# A nanobody against canid prostate and testis expressed protein 1-like

The target was prostate and testis expressed protein 1-like from the dog family, and the sequence used may represent one domain of it.

Target sequence: MTEIIQCRMCHLQFPGEKCSRGRGFCIATENEVCMTGRIFKKDGTPWLTFMGCLEKCANVDKIKWSIYLVKFRCCRGYDLCNESL

The binder was a 124-residue nanobody, numbered here sequentially along its chain rather than by an antibody convention.

Starting sequence: QVQLVESGGGLVQAGGSLTLSCVASGRSFSTYNMGWFRQAPGKEREFVAAIVWIGGIPNYADSVKGRFTISRDDAKNTVYLQMNSLKPEETAVYYCAAQPRSPIIGEPEWYSYWGQGTQVTVSS

The site lay mostly on the target's strands, with some adjoining loop residues. It offered aromatic side chains such as F50, W65 and F72, aliphatic ones such as L48, L54 and V60, and the more polar H11, K56 and S66. The starting nanobody met it mainly through CDR2 and CDR3, and served as the first lead. All structures and binding effects described here were computed estimates, and none was measured.

## 1. P100Y

In the model, P100Y in CDR3 made the binder stickier toward the target, and the mutant became the current lead. Proline had rested against target L54, whereas tyrosine only brushed C53 and L54. These light contacts did not explain the gain, although replacing proline may have let the loop settle more comfortably.

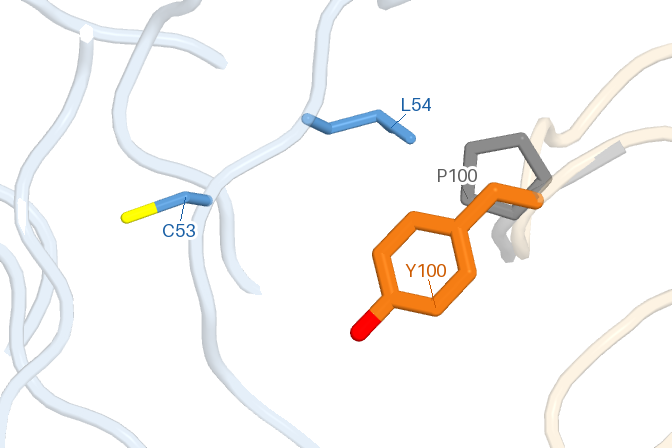
P100Y beside target C53 and L54, with the old side chain in gray, the new one in orange and target residues in blue. Dashes in these pictures mark polar contacts in a single prediction; the text counts only contacts that most of the models share.

## 2. I104Y

According to the prediction, I104Y made the binder much worse at holding the target. The CDR3 isoleucine had made no consistent contact, yet with tyrosine the complex could not be modelled reliably. The larger ring may not have fitted the loop as it then stood. The swap was dropped.

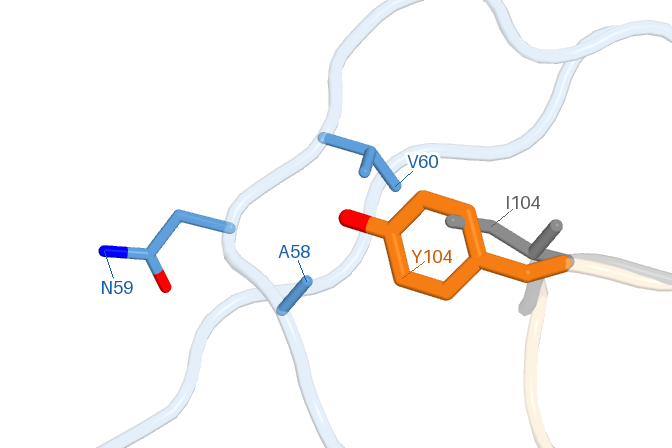
I104Y laid onto the earlier design's pose, near target A58, N59 and V60.

## 3. S102G

The S102G mutant was predicted to bind about as well as the current lead, which stayed in place. Serine in CDR3 had hydrogen-bonded to the backbone of target K56, while glycine only grazed target L54, W65 and F72. Binder Y100 gained a firmer contact with L54, perhaps offsetting the lost bond.

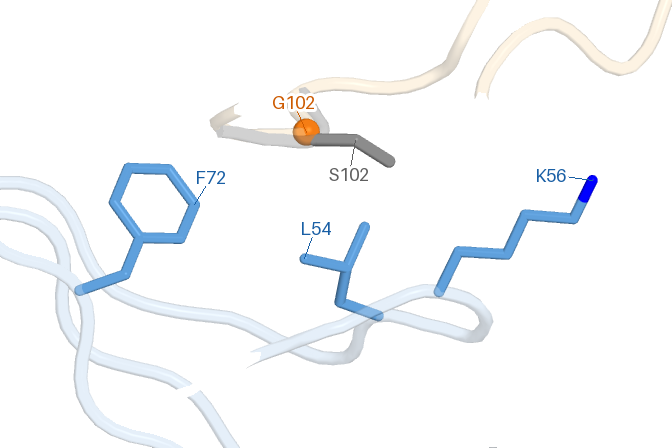
S102G with target L54, K56 and F72.

## 4. W53M/P58Q/E109Y

Set against the current lead, W53M/P58Q/E109Y showed far inferior computed binding and was discarded. In CDR2, W53 had lain against target F50 and P58 had skimmed S66. In CDR3, the backbone of E109 had hydrogen-bonded to target K56. The mutant had no dependable pose. Losing the aromatic pairing with F50 was a plausible cause, but the swaps were not tested separately.

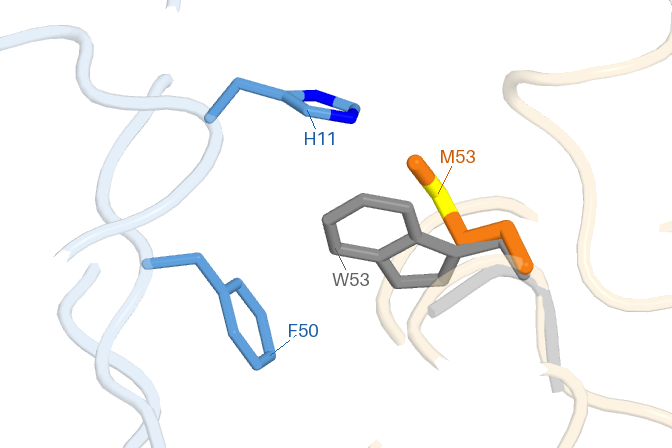
W53M laid onto the earlier design's pose, near target H11 and F50.

## 5. P103S

Predicted binding was severely impaired by P103S, which was not kept. The CDR3 proline had nestled against target V60 and F72, with its backbone hydrogen-bonded to W65. With serine, the binder could not be placed with confidence. A small polar residue probably supplied neither the nonpolar surface nor the rigidity that had positioned this bond.

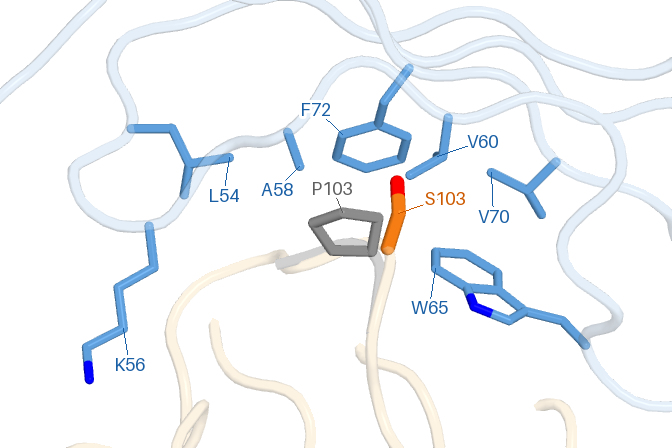
P103S laid onto the earlier design's pose, among target residues including V60, W65 and F72.

## 6. G55V

G55V in CDR2 increased the binder's modelled grip and joined P100Y in the current lead. Glycine had made no lasting contact, while valine reached target W47 and L48. Its compact, branched side chain apparently covered a hydrophobic patch that had gone underused.

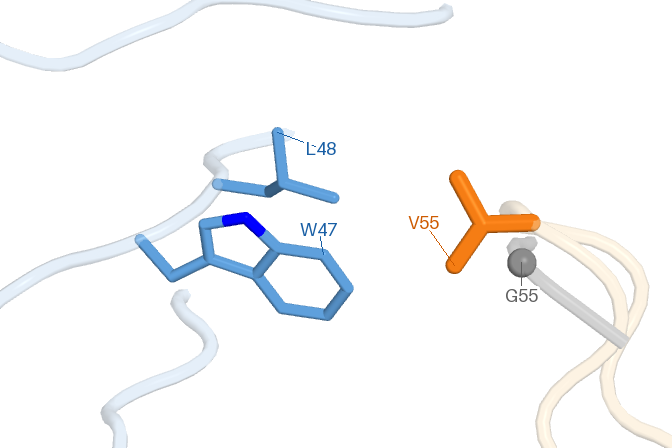
G55V with target W47 and L48.

## 7. R101Y

The prediction for R101Y was a much poorer hold on the target, so arginine stayed. This CDR3 residue had hydrogen-bonded to target H11 and lain against H11 and M35. Tyrosine kept M35 and met F50, but lost H11. Binder S102 also lost its bond to the target K56 backbone, and binder W110 left target A58, suggesting that the rigid ring had unsettled the loop.

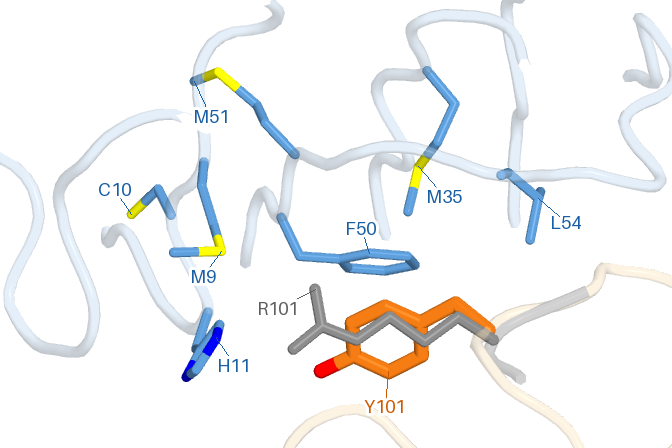
R101Y among target residues including H11, M35 and F50.

## 8. R101Q/S102G/I104Y

R101Q/S102G/I104Y was a stronger predicted binder than the current lead and replaced it. In CDR3, Q101 gave up arginine's hydrogen bond to target H11 and only brushed H11, M35, L54 and F72. G102 gave up the bond to the target K56 backbone. Y104 settled against target V60 and I63, which isoleucine had merely grazed, and binder Y100 closed in on L54.

Alone, on an earlier lead, I104Y had been very damaging and S102G neutral. The smaller neighbors may have let the tyrosine fit, but no single swap could be credited.

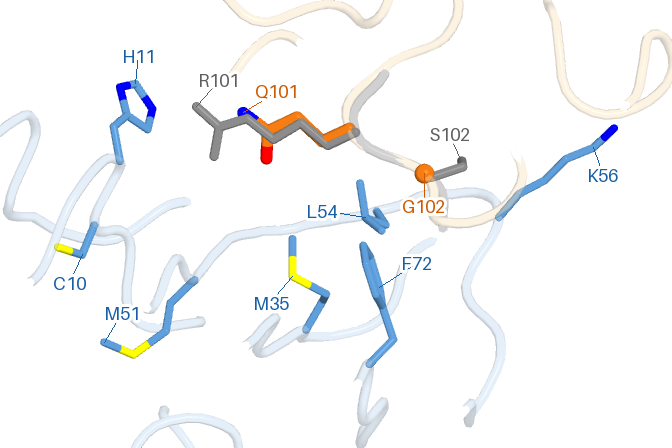
R101Q and S102G among target residues including H11, M35, L54 and K56.

## 9. I54V/G102L/E107R

Compared with the current lead, I54V/G102L/E107R showed superior computed binding, and all three swaps were carried forward. In CDR2, valine kept isoleucine's contacts with target I39 and F50 but let go of L12 and L48. In CDR3, L102 put a hydrophobic side chain against target L54, which glycine had only skimmed. Neither glutamate nor arginine at 107 engaged the target consistently.

Elsewhere, binder I57, N59 and P103 gained contact with target W47, S66 and I63, respectively. Binder Y104 lost I63, W110 lost C57, and E109 lost its backbone bond to K56. The interface seemed to have reseated, and the gain belonged to the combination.

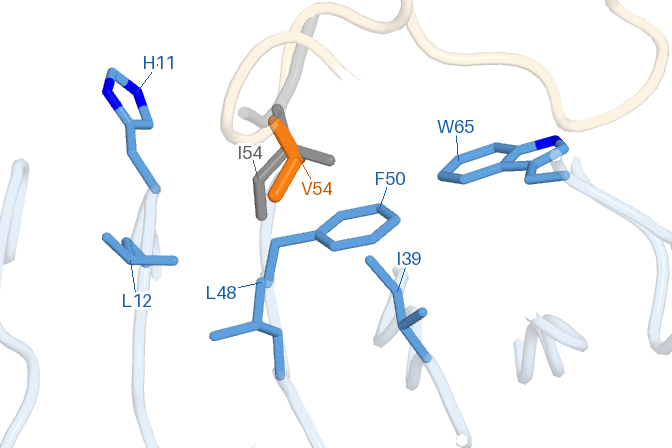
I54V among target residues including L12, I39, L48 and F50.

## 10. Q101L

Modelled binding fell sharply with Q101L, and the swap was rejected. Glutamine had sat lightly by target M35, L54 and F72, while leucine pressed against F50. Binder W53 and V54 both lost F50, and V54 also lost target I39. The new CDR3 contact appeared to come at the expense of CDR2.

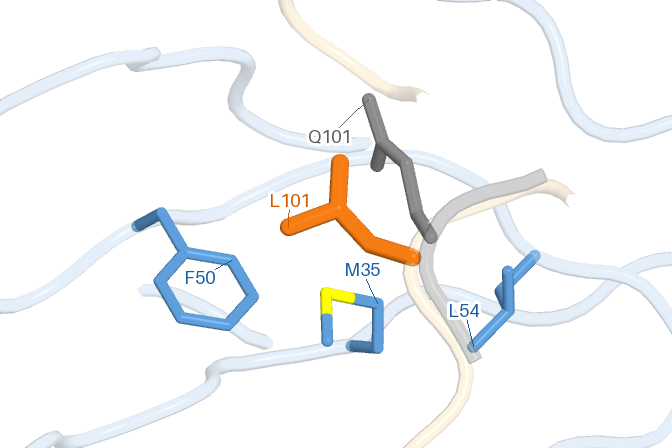
Q101L with target M35, F50 and L54.

## 11. Y104I

Y104I left the binder far less sticky in the model, so tyrosine was retained. The ring had rested on target V60, and restoring isoleucine gave no reliable pose. Since the opposite swap had been just as clearly harmful in mutant 2, the preference at this position evidently depended on the surrounding residues.

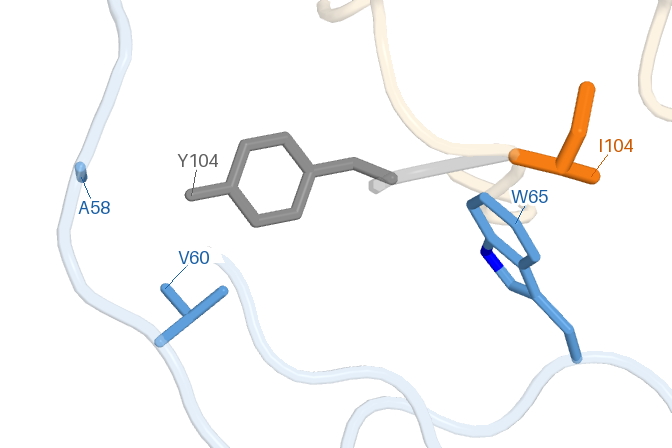
Y104I laid onto the earlier design's pose, near target A58, V60 and W65.

## 12. I57Y/P58S/P103M

By the prediction, I57Y/P58S/P103M held the target much less well, and the current lead stood. In CDR2, I57 had fitted against target W47, W65 and Y68, with P58 just reaching S66. In CDR3, P103 had contacted target I63 and F72 and bonded through its backbone to W65. No trustworthy arrangement emerged for the mutant. Crowding at 57 or the loss of either proline could have been responsible.

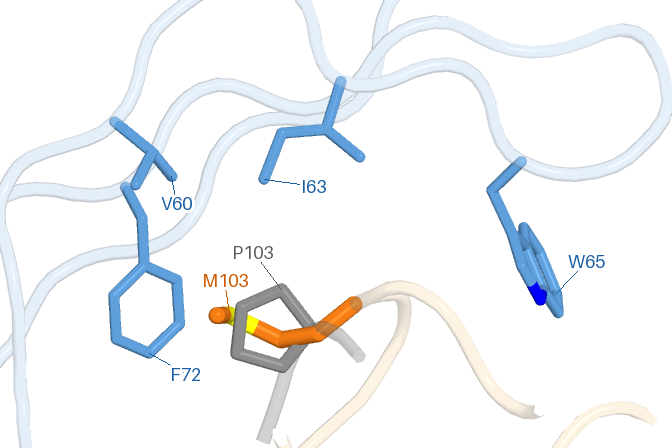
P103M with target V60, I63, W65 and F72.

## 13. V52P/V54I/V55G

V52P/V54I/V55G, all in CDR2, was a far weaker predicted binder than the current lead and was set aside. P52 still met target W65, as valine had. I54 kept target F50 and traded I39 for L12, L48 and W65. G55 only grazed target W47 and L48, where valine had covered both along with L12. Losing that cover fitted the lesson of mutant 6, though the other swaps may have contributed.

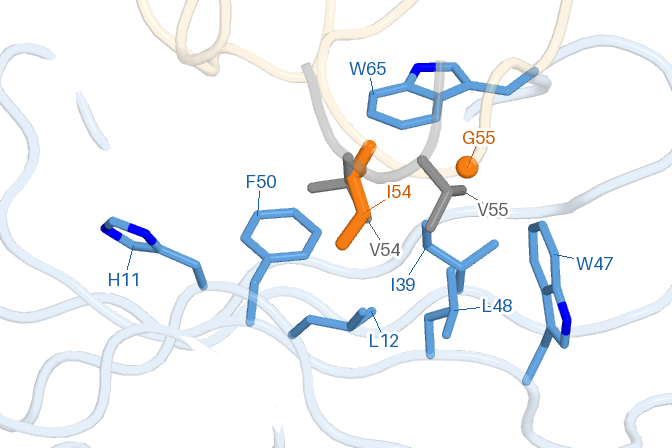
V54I and V55G among target residues including L12, I39, W47, L48 and F50.

## 14. V55K

When V55K was weighed against the current lead, its computed binding proved greatly inferior, and valine stayed. The hydrophobic contacts with target L12, W47 and L48 gave way to an uncertain pose. A long, charged side chain was probably a poor match for this greasy patch.

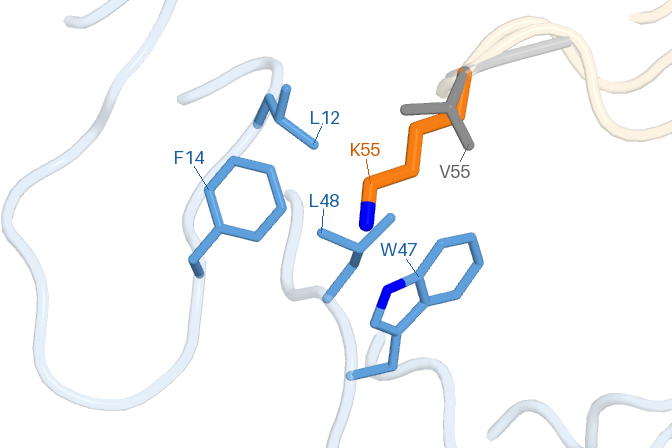
V55K laid onto the earlier design's pose, near target L12, F14, W47 and L48.

## 15. I105T

Binding was predicted to suffer badly under I105T, which was not adopted. The CDR3 isoleucine had leaned on target W65, and with threonine the model found no convincing complex. Threonine is similarly branched but smaller and polar, so the tryptophan seemed to need more nonpolar surface from its partner.

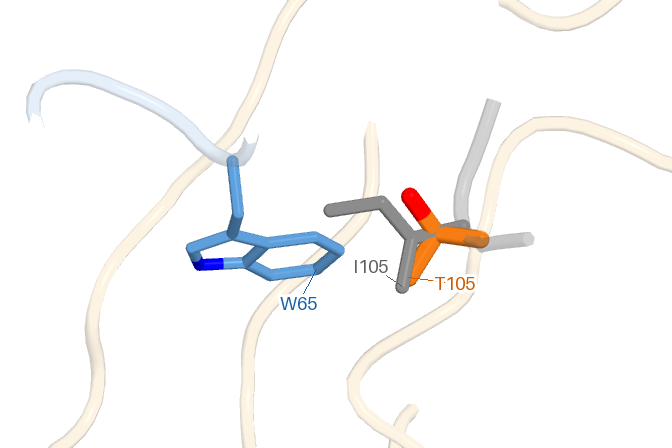
I105T beside target W65.

## 16. Q101F

Q101F greatly reduced the binder's modelled stickiness, leaving the current lead unchanged. Phenylalanine sat firmly against target M35, F50 and L54, in place of glutamine's glancing contacts. However, binder W53 lost target H11 and F50, and binder V54 lost target I39. As with tyrosine and leucine, a bulky hydrophobic group at 101 seemed to dislodge other parts of the interface.

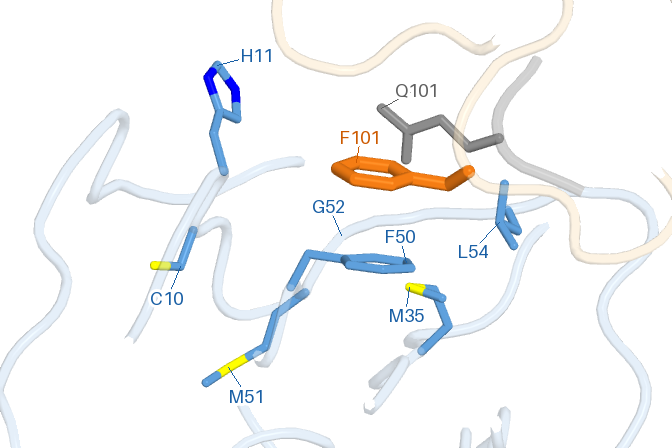
Q101F among target residues including H11, M35, F50 and L54.

## 17. N59Y/Y100W/I105F

The model judged N59Y/Y100W/I105F much worse at holding the target, and none of these swaps was kept. In CDR2, N59 had contacted target W65 and S66 and hydrogen-bonded to the S66 backbone. In CDR3, Y100 had met target L54, and I105 had met W65. The mutant's placement was unresolved. Larger rings may have crowded the site or broken the hydrogen bond, but their effects could not be separated.

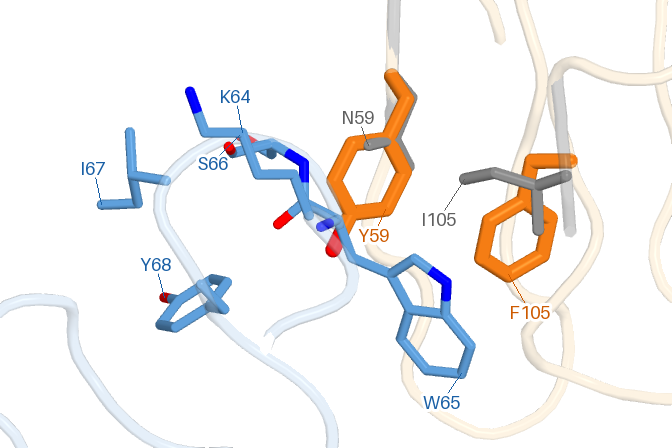
N59Y and I105F laid onto the earlier design's pose, near target residues including W65, S66 and Y68.

## The best design and the target's preferences

The best design was mutant 9, carrying I54V/G55V/P100Y/R101Q/G102L/I104Y/E107R in the order-of-swap notation, with leucine at 102 ultimately replacing the starting serine. Its predicted binding was far better than that of the starting nanobody, and its interface was modelled with confidence.

Final sequence: QVQLVESGGGLVQAGGSLTLSCVASGRSFSTYNMGWFRQAPGKEREFVAAIVWVVGIPNYADSVKGRFTISRDDAKNTVYLQMNSLKPEETAVYYCAAQYQLPYIGRPEWYSYWGQGTQVTVSS

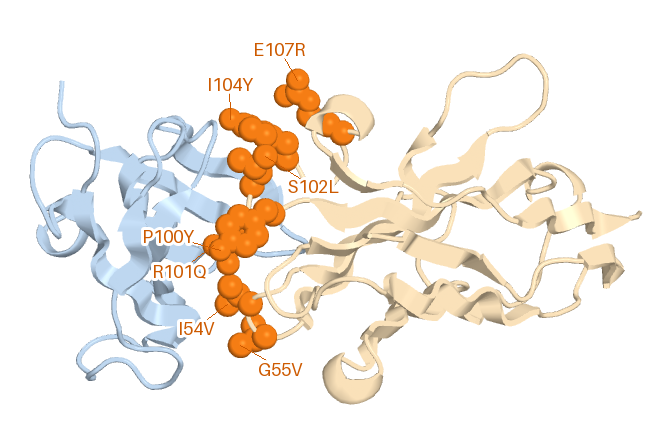
The final complex, with the target in pale blue, the binder in pale orange and side chains that differ from the start as orange spheres.

The predictions favored a mostly hydrophobic interface shared between two loops. In CDR2, they favored a compact nonpolar residue at 55, over target L12, W47 and L48. Binder W53 and V54 covered target F50, while V52 and I57 met W65 and N59 bonded to the S66 backbone, although these positions were changed only in combinations.

In CDR3, the predictions favored proline at 103, against target I63 and F72 with a backbone bond to W65, and isoleucine at 105, against W65. Binder Y100 and L102 covered target L54, and W110 met K56. Tyrosine at 104 was favored beside target V60, but only in the remodelled loop.

The models argued against lysine at 55, small polar residues at 103 or 105, and bulky hydrophobic residues at 101. There they favored a flexible polar side chain, such as glutamine, that left the neighboring contacts intact.